A phenylalanine on a helix of the target, a thiol-disulfide isomerase from the FCB group, sits in the middle of the site. Its ring offers a greasy surface among mostly polar neighbours, including glutamines, a glutamate and a lysine.

Target sequence: MVLFFSVSLLGCKSTSDNLSWKENLDEALKTAQLENKTVLVNFTGSDWCIWCKRLNEEVFSKPEFAEYAEKNLVLVKIDFPREKEQTQETKFYNQQLAAQYKIEGYPTIVLLRKDGSQLGVTGYQEGGATSYVQHLQSFK

Starting design, a 75-residue minibinder: DDDFFFEVEDEEDRRILRRLLRQMEDYMRRNGVLNVYSFMQKLLEKYKLSPELREAVINRFYRLFLRWLERRRRR

Every structure here is a prediction, and every statement about binding is drawn from those predictions with no measurement behind it.

The phenylalanine is Phe92, on a stretch of the target running from Thr87 to Gln100. The binder meets this stretch with its second and third helices and the loop leading into the second. Each round makes one or more swaps in the current lead, at first the starting design, and is compared with it.

Round 1 combines p.Met40Trp and p.Asn59Leu. The binder's Met40, in helix 2, rests against the target's Phe92, and Asn59, in helix 3, against the target's Gln88. The variant is a poorer predicted binder. Trp40 still reaches Phe92, but Leu59 has no lasting contact. Losing a polar partner for Gln88 may matter, as may the bulk of tryptophan, and the two cannot be separated.

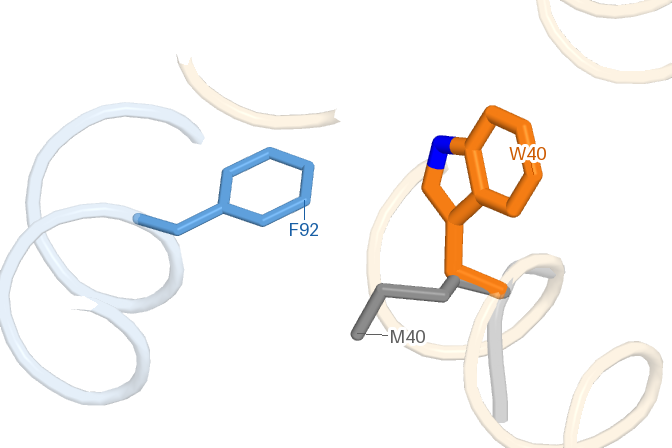
The swap p.Met40Trp beside Phe92, with the old side chain in gray, the new one in orange and the target's residues in blue. Here and below, any dashes link polar atoms that lie close in one sampled model; the text counts only contacts that most of the models share.

Round 2 tries p.Val36Ile in helix 2, where the valine lies against the target's Gln96. Predicted binding is essentially unchanged. Isoleucine keeps Gln96 and also reaches Phe92, so extra contact alone does not seem to help here. The lead keeps its valine.

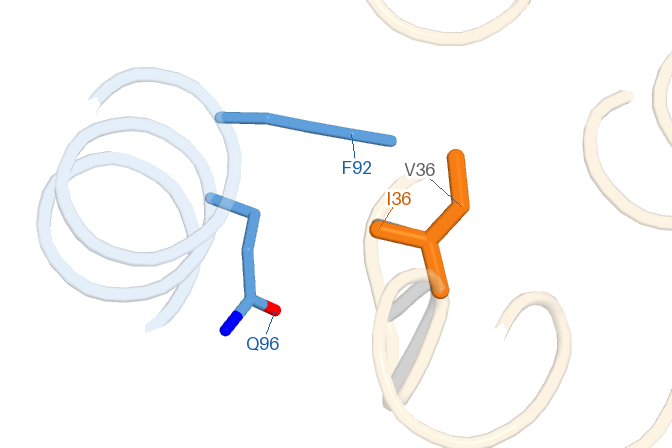
The swap p.Val36Ile with the target's Phe92 and Gln96.

In round 3, p.Leu34Thr replaces a loop leucine that leans on the target's Gln100. The modelled interaction stays about level, and the swap is not kept. The shorter, more polar threonine only grazes Gln100, which suggests that close packing there contributes little in this design.

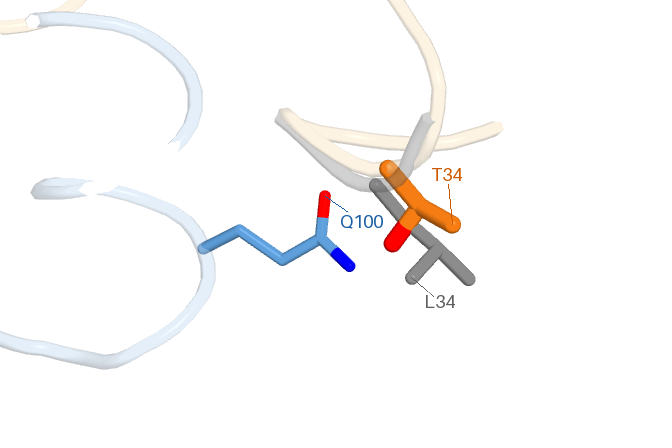
The swap p.Leu34Thr near the target's Gln100.

Round 4 makes p.Phe65Tyr in helix 3, adding a hydroxyl to a ring that contacts the target's Phe92, Gln95 and Gln96. This design is expected to be a weaker binder. It has no reliable placement on the target, so its contacts cannot be read. Perhaps the hydroxyl lacks room, or would be buried without a hydrogen-bond partner.

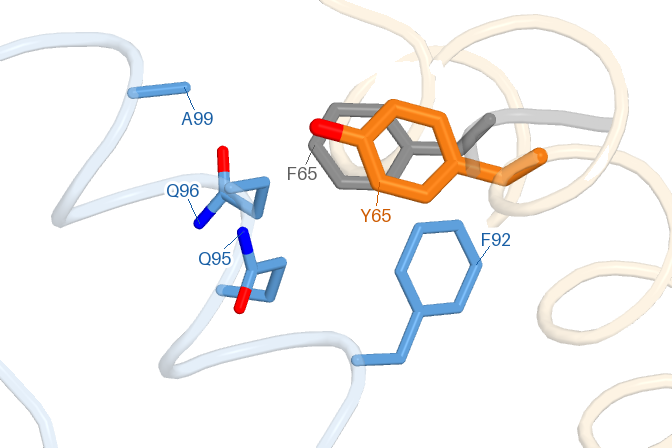
The swap p.Phe65Tyr with the target's Phe92, Gln95, Gln96 and Ala99.

Round 5 is p.Ile58Leu, at a helix 3 residue lying against the target's Glu89. The predicted effect is negative. Leucine touches Glu89 too, so the contacts offer no explanation. The two side chains are isomers, and the branch close to the backbone in isoleucine may simply fit better.

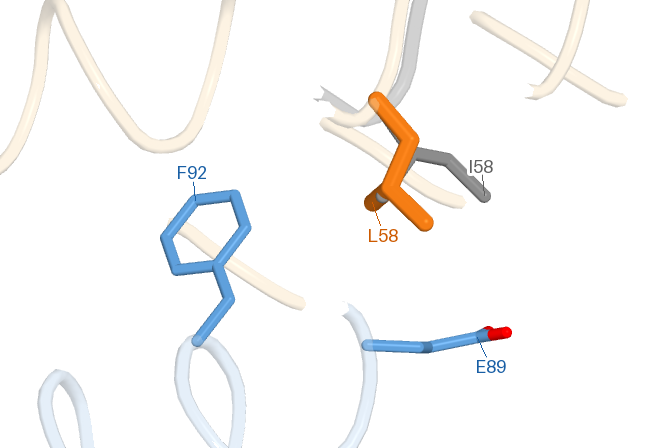
The swap p.Ile58Leu with the target's Glu89 and Phe92.

Round 6 pairs p.Gln23Glu with p.Leu69Ala. Gln23, in helix 1, has no regular contact with the target, while Leu69, in helix 3, brushes the target's Ala99. The pair is predicted to bind worse. Neither new residue holds a contact. Shortening Leu69 may uncover the edge of the interface, though the added charge could also contribute.

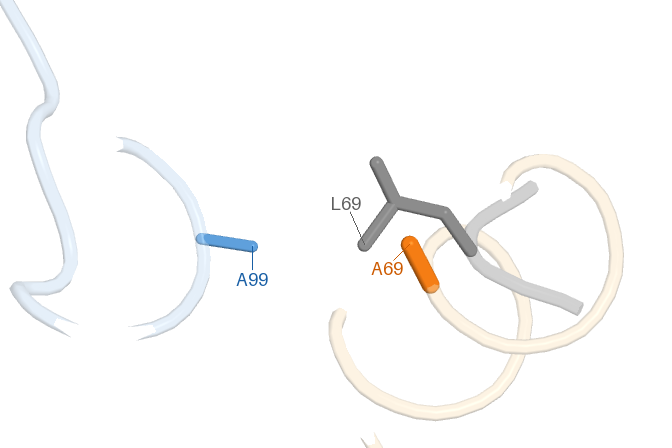
The swap p.Leu69Ala near the target's Ala99.

Round 7 brings p.Met40Phe, p.Ile58Thr, p.Phe65Val and p.Leu69Met. On the target, Met40 touches Phe92, Ile58 touches Glu89, Phe65 spans Phe92, Gln95 and Gln96, and Leu69 skims Ala99. The modelled interaction gets much weaker, and no trustworthy pose emerges. Much of the binder's hydrophobic face is reshaped at once, so no single swap can be blamed.

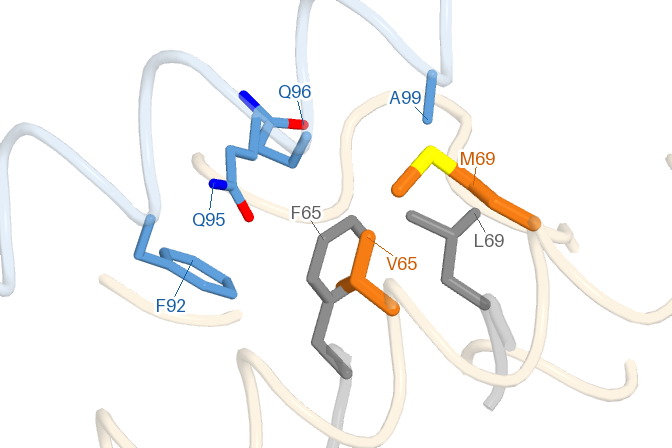
The swaps p.Phe65Val and p.Leu69Met with the target's Phe92, Gln95, Gln96 and Ala99.

Round 8 introduces p.Met24Phe, p.Asn59Gln, p.Phe61Tyr and p.Phe65Ile. Met24, in helix 1, just reaches the target's Phe92, and Phe61 and Phe65 sit against it. Phe65 also meets Gln95 and Gln96, and Asn59 meets Gln88. The result is a far poorer predicted binder, with an uncertain pose. Removing the ring at 65 is a plausible cause, shared with round 7, but the other swaps may play a part.

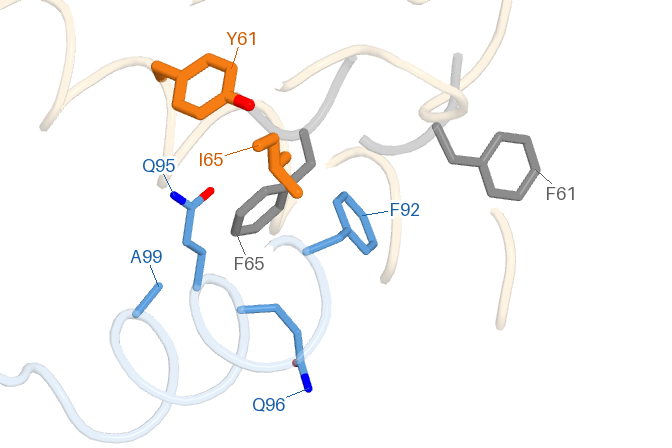
The swaps p.Phe65Ile and p.Phe61Tyr with the target's Phe92, Gln95, Gln96 and Ala99.

Round 9 trims the valine that contacts the target's Gln96, with p.Val36Ala. The design is expected to be a stronger binder and becomes the current lead. Ala36 touches Phe92 instead, while the binder's Val33 loses its packing on Ala99 and Phe61 eases off Phe92. The contacts do not clearly account for the gain. Alanine favors helices and takes little room, which may let helix 2 settle more comfortably.

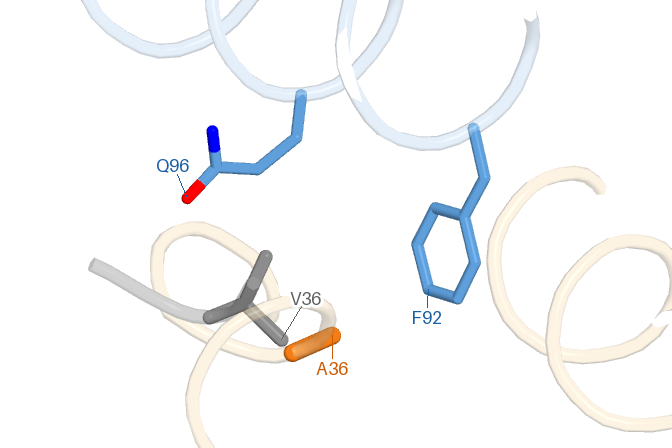
The swap p.Val36Ala with the target's Phe92 and Gln96.

Round 10 applies p.Tyr37His and p.Leu44Met, both in helix 2. Tyr37 hydrogen-bonds to the target's Glu89 and lies against Glu89, Phe92, Tyr93 and Gln96, whereas Leu44 makes no consistent contact. The predicted effect is strongly negative, and the binder cannot be placed with confidence. Histidine is the likelier cause, since it lacks both the reach of the tyrosine hydroxyl and the broad ring, though it is not tested alone.

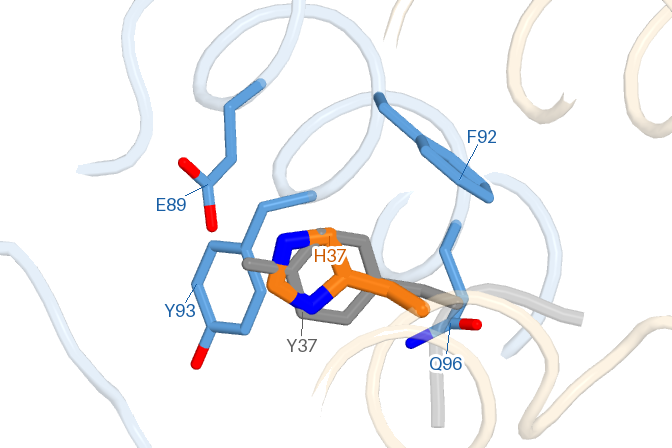
The swap p.Tyr37His with the target's Glu89, Phe92, Tyr93 and Gln96.

Round 11 joins p.Asn35Gly to p.Asn59Asp. In the current lead, loop residue Asn35 lightly touches the target's Gln96, and Asn59 rests on Gln88. The modelled interaction gets stronger, and both swaps are carried forward. Asp59 stays against Gln88 and gains a hydrogen bond to it, while the binder's Tyr62 stops packing there. Gly35 has no steady contact. A carboxylate is a good acceptor for a glutamine amide, but glycine could also help by relaxing the loop, so the credit is unresolved.

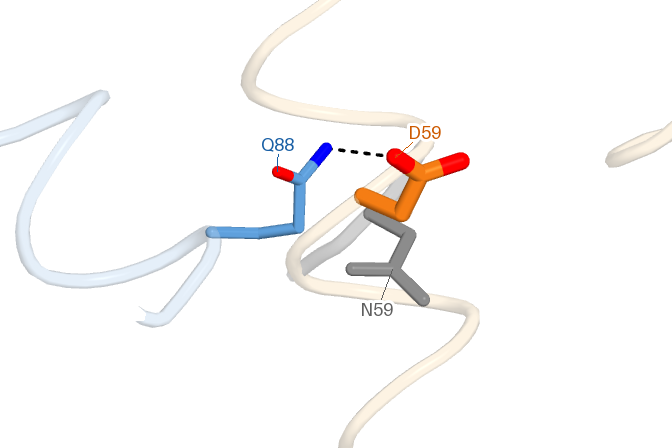
The swap p.Asn59Asp beside the target's Gln88.

Round 12 tests p.Leu34Arg, where the leucine now covers the target's Ala99 and Gln100. This is a poorer predicted binder. Arginine holds neither contact. As threonine was tolerated in an earlier design, the trouble may be a long, charged side chain at an uncharged patch more than the loss of leucine itself.

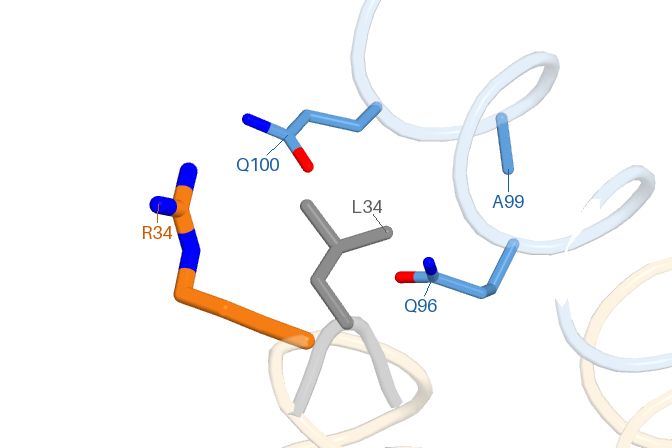
The swap p.Leu34Arg with the target's Gln96, Ala99 and Gln100.

In round 13, p.Ile58Val shortens a side chain that now touches the target's Gln88 and Glu89. The predicted effect is neutral, and the lead retains isoleucine. Valine preserves both contacts. It also branches next to the backbone, which supports the idea that this shape is what leucine lacked.

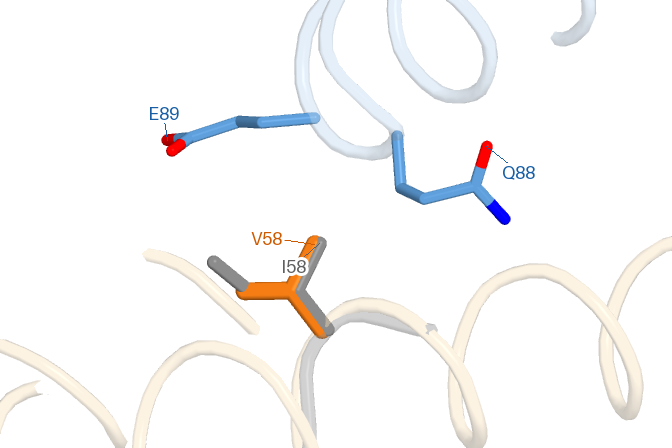
The swap p.Ile58Val with the target's Gln88 and Glu89.

Round 14 makes p.Leu69Ala by itself, in a lead whose Leu69 lies against the target's Ala99. The modelled interaction gets weaker. Ala69 no longer holds that contact, probably because a methyl group is too short to bridge the gap. The same swap could therefore explain round 6.

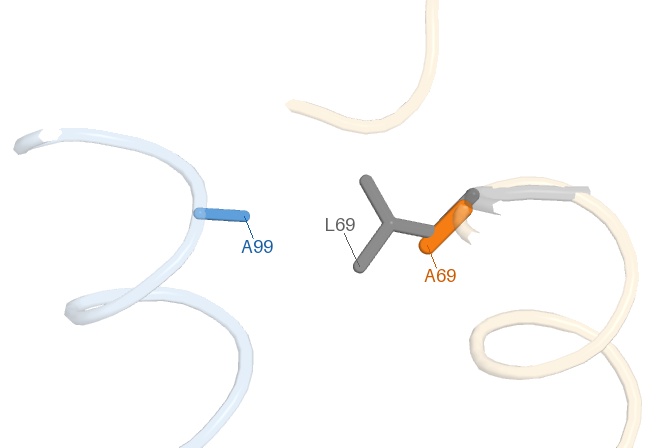
The swap p.Leu69Ala opposite the target's Ala99.

Round 15 moves a hydroxyl between neighbouring rings in helix 3, with p.Phe61Tyr and p.Tyr62Phe. Phe61 only skims the target's Phe92, while Tyr62 lies across Lys91, Phe92 and Gln95. The variant is predicted to bind much worse and has no dependable pose. Position 62 may need a polar tip among these polar neighbours, or position 61 may be unable to house one.

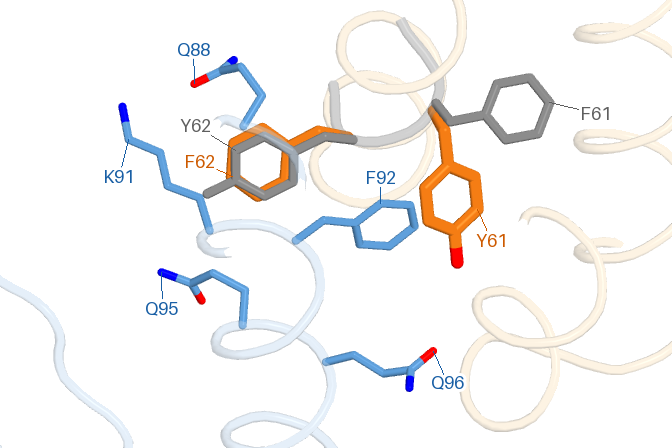
The swaps p.Tyr62Phe and p.Phe61Tyr, laid onto the earlier design's pose, with the target's Gln88, Lys91, Phe92, Gln95 and Gln96.

Round 16 combines p.Ala36Leu and p.Phe61Leu. Ala36 sits against the target's Phe92, and Phe61 grazes it. A much weaker binder is expected. Each leucine contacts Phe92 much as its predecessor did, but the binder's Tyr37 loses Phe92 and Leu34 loses Ala99 and Gln100, with Val33 picking up Gln100. The interface seems to shift. Isoleucine was tolerated at 36, so bulk alone is an incomplete explanation, and leucine's shape or the missing ring at 61 may be responsible.

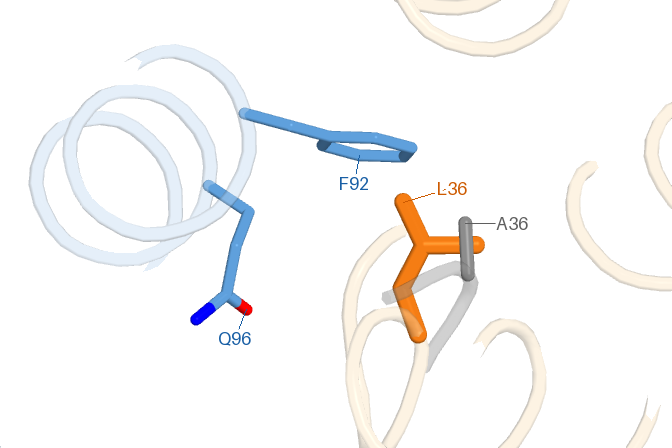
The swap p.Ala36Leu with the target's Phe92 and Gln96.

Round 17 makes p.Met24Phe, p.Gln41Leu, p.Ile58Val and p.Tyr62Arg. Met24 now rests on the target's Phe92, and Gln41, in helix 2, brushes Glu89. Ile58 meets Gln88 and Glu89, and Tyr62 covers Lys91, Phe92 and Gln95. The design is a better predicted binder and takes over as the current lead, with all four swaps.

Arg62 keeps the tyrosine's packing and hydrogen-bonds to the target's Gln88 and Gln95, despite lying near the like charge of Lys91. Phe24 and Val58 retain the old contacts, and Leu41 has no stable one. Elsewhere in the binder, Glu55 gains a hydrogen bond to the Gln88 backbone, and Val33 settles on Ala99 and Gln100. Asp59 loses its hydrogen bond to Gln88, Leu34 leaves Ala99, and Ala36 leaves Phe92. The arginine's bridge between glutamines is an appealing explanation, but this round cannot assign the gain to one swap.

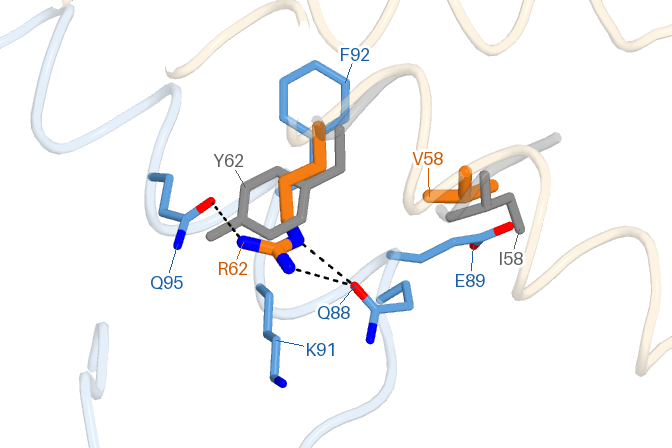
The swaps p.Tyr62Arg and p.Ile58Val with the target's Gln88, Glu89, Lys91, Phe92 and Gln95.

Round 18 tries p.Ser38Arg in helix 2 and p.Lys48Arg in the following loop, where neither original residue keeps a contact with the target. The predicted effect is heavily negative. Arg38 forms a salt bridge with the target's Asp26, outside the main site, and Arg48 stays unengaged. These contacts do not explain the drop, but they show that a new salt bridge need not improve a prediction.

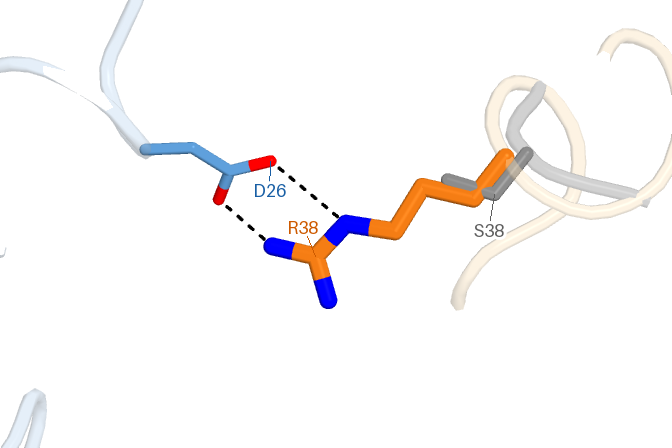
The swap p.Ser38Arg with the target's Asp26.

Round 19 is p.Arg62Lys, replacing the arginine that hydrogen-bonds to the target's Gln88 and Gln95 and lies along Lys91 and Phe92. The variant is predicted to bind far worse, and its pose is unreliable. Lysine keeps the charge near Lys91 but lacks the flat guanidinium group with its widely spaced donors. Since uncharged tyrosine also served here, a flat, hydrogen-bonding end probably matters more than positive charge.

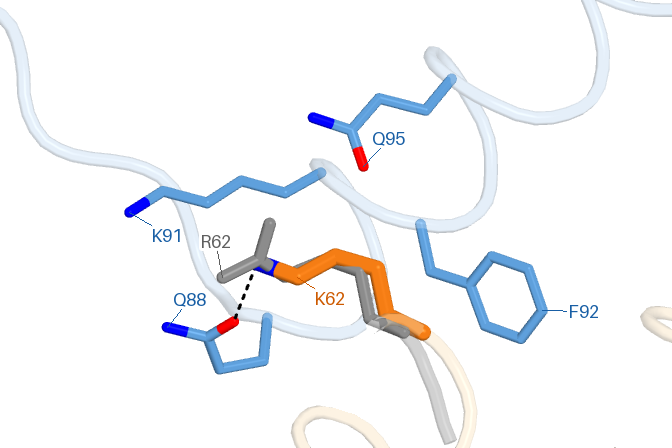
The swap p.Arg62Lys with the target's Gln88, Lys91, Phe92 and Gln95.

The best design overall comes from round 17. It carries p.Met24Phe, p.Asn35Gly, p.Val36Ala, p.Gln41Leu, p.Ile58Val, p.Asn59Asp and p.Tyr62Arg. It is predicted to bind far better than the starting design, and its interface is modelled with confidence.

Final sequence: DDDFFFEVEDEEDRRILRRLLRQFEDYMRRNGVLGAYSFMLKLLEKYKLSPELREAVVDRFRRLFLRWLERRRRR

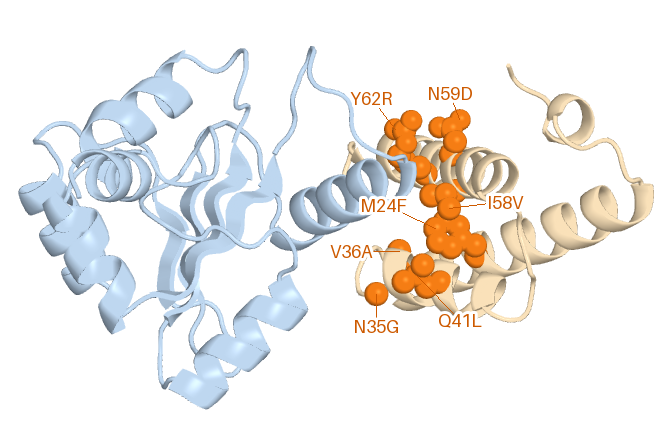
The whole final complex, with the target in pale blue, the binder in pale orange and the side chains that differ from the start as orange spheres.

The predictions favor a binder that surrounds the target's Phe92 with hydrophobic surface, here from Phe24, Tyr37, Met40 and Phe65, and answers its polar neighbours with well-placed partners. The target's Glu89 takes a hydrogen bond from Tyr37 and a salt bridge from Arg54. Gln88 and Gln95 are bridged by Arg62, with Glu55 and Asp59 also against Gln88. Toward Ala99 and Gln100, the binder supplies Val33, Leu34 and Leu69. The models prefer alanine at binder position 36, isoleucine or valine at 58, phenylalanine at 65 and a side chain with leucine's reach at 69.

Single swaps argue against arginine at 34, leucine at 58, lysine at 62, tyrosine at 65 and alanine at 69. Replacing Tyr37, Met40 or Phe61, or adding arginines at 38 and 48, also goes with weaker predicted binding, though that evidence comes only from combined swaps.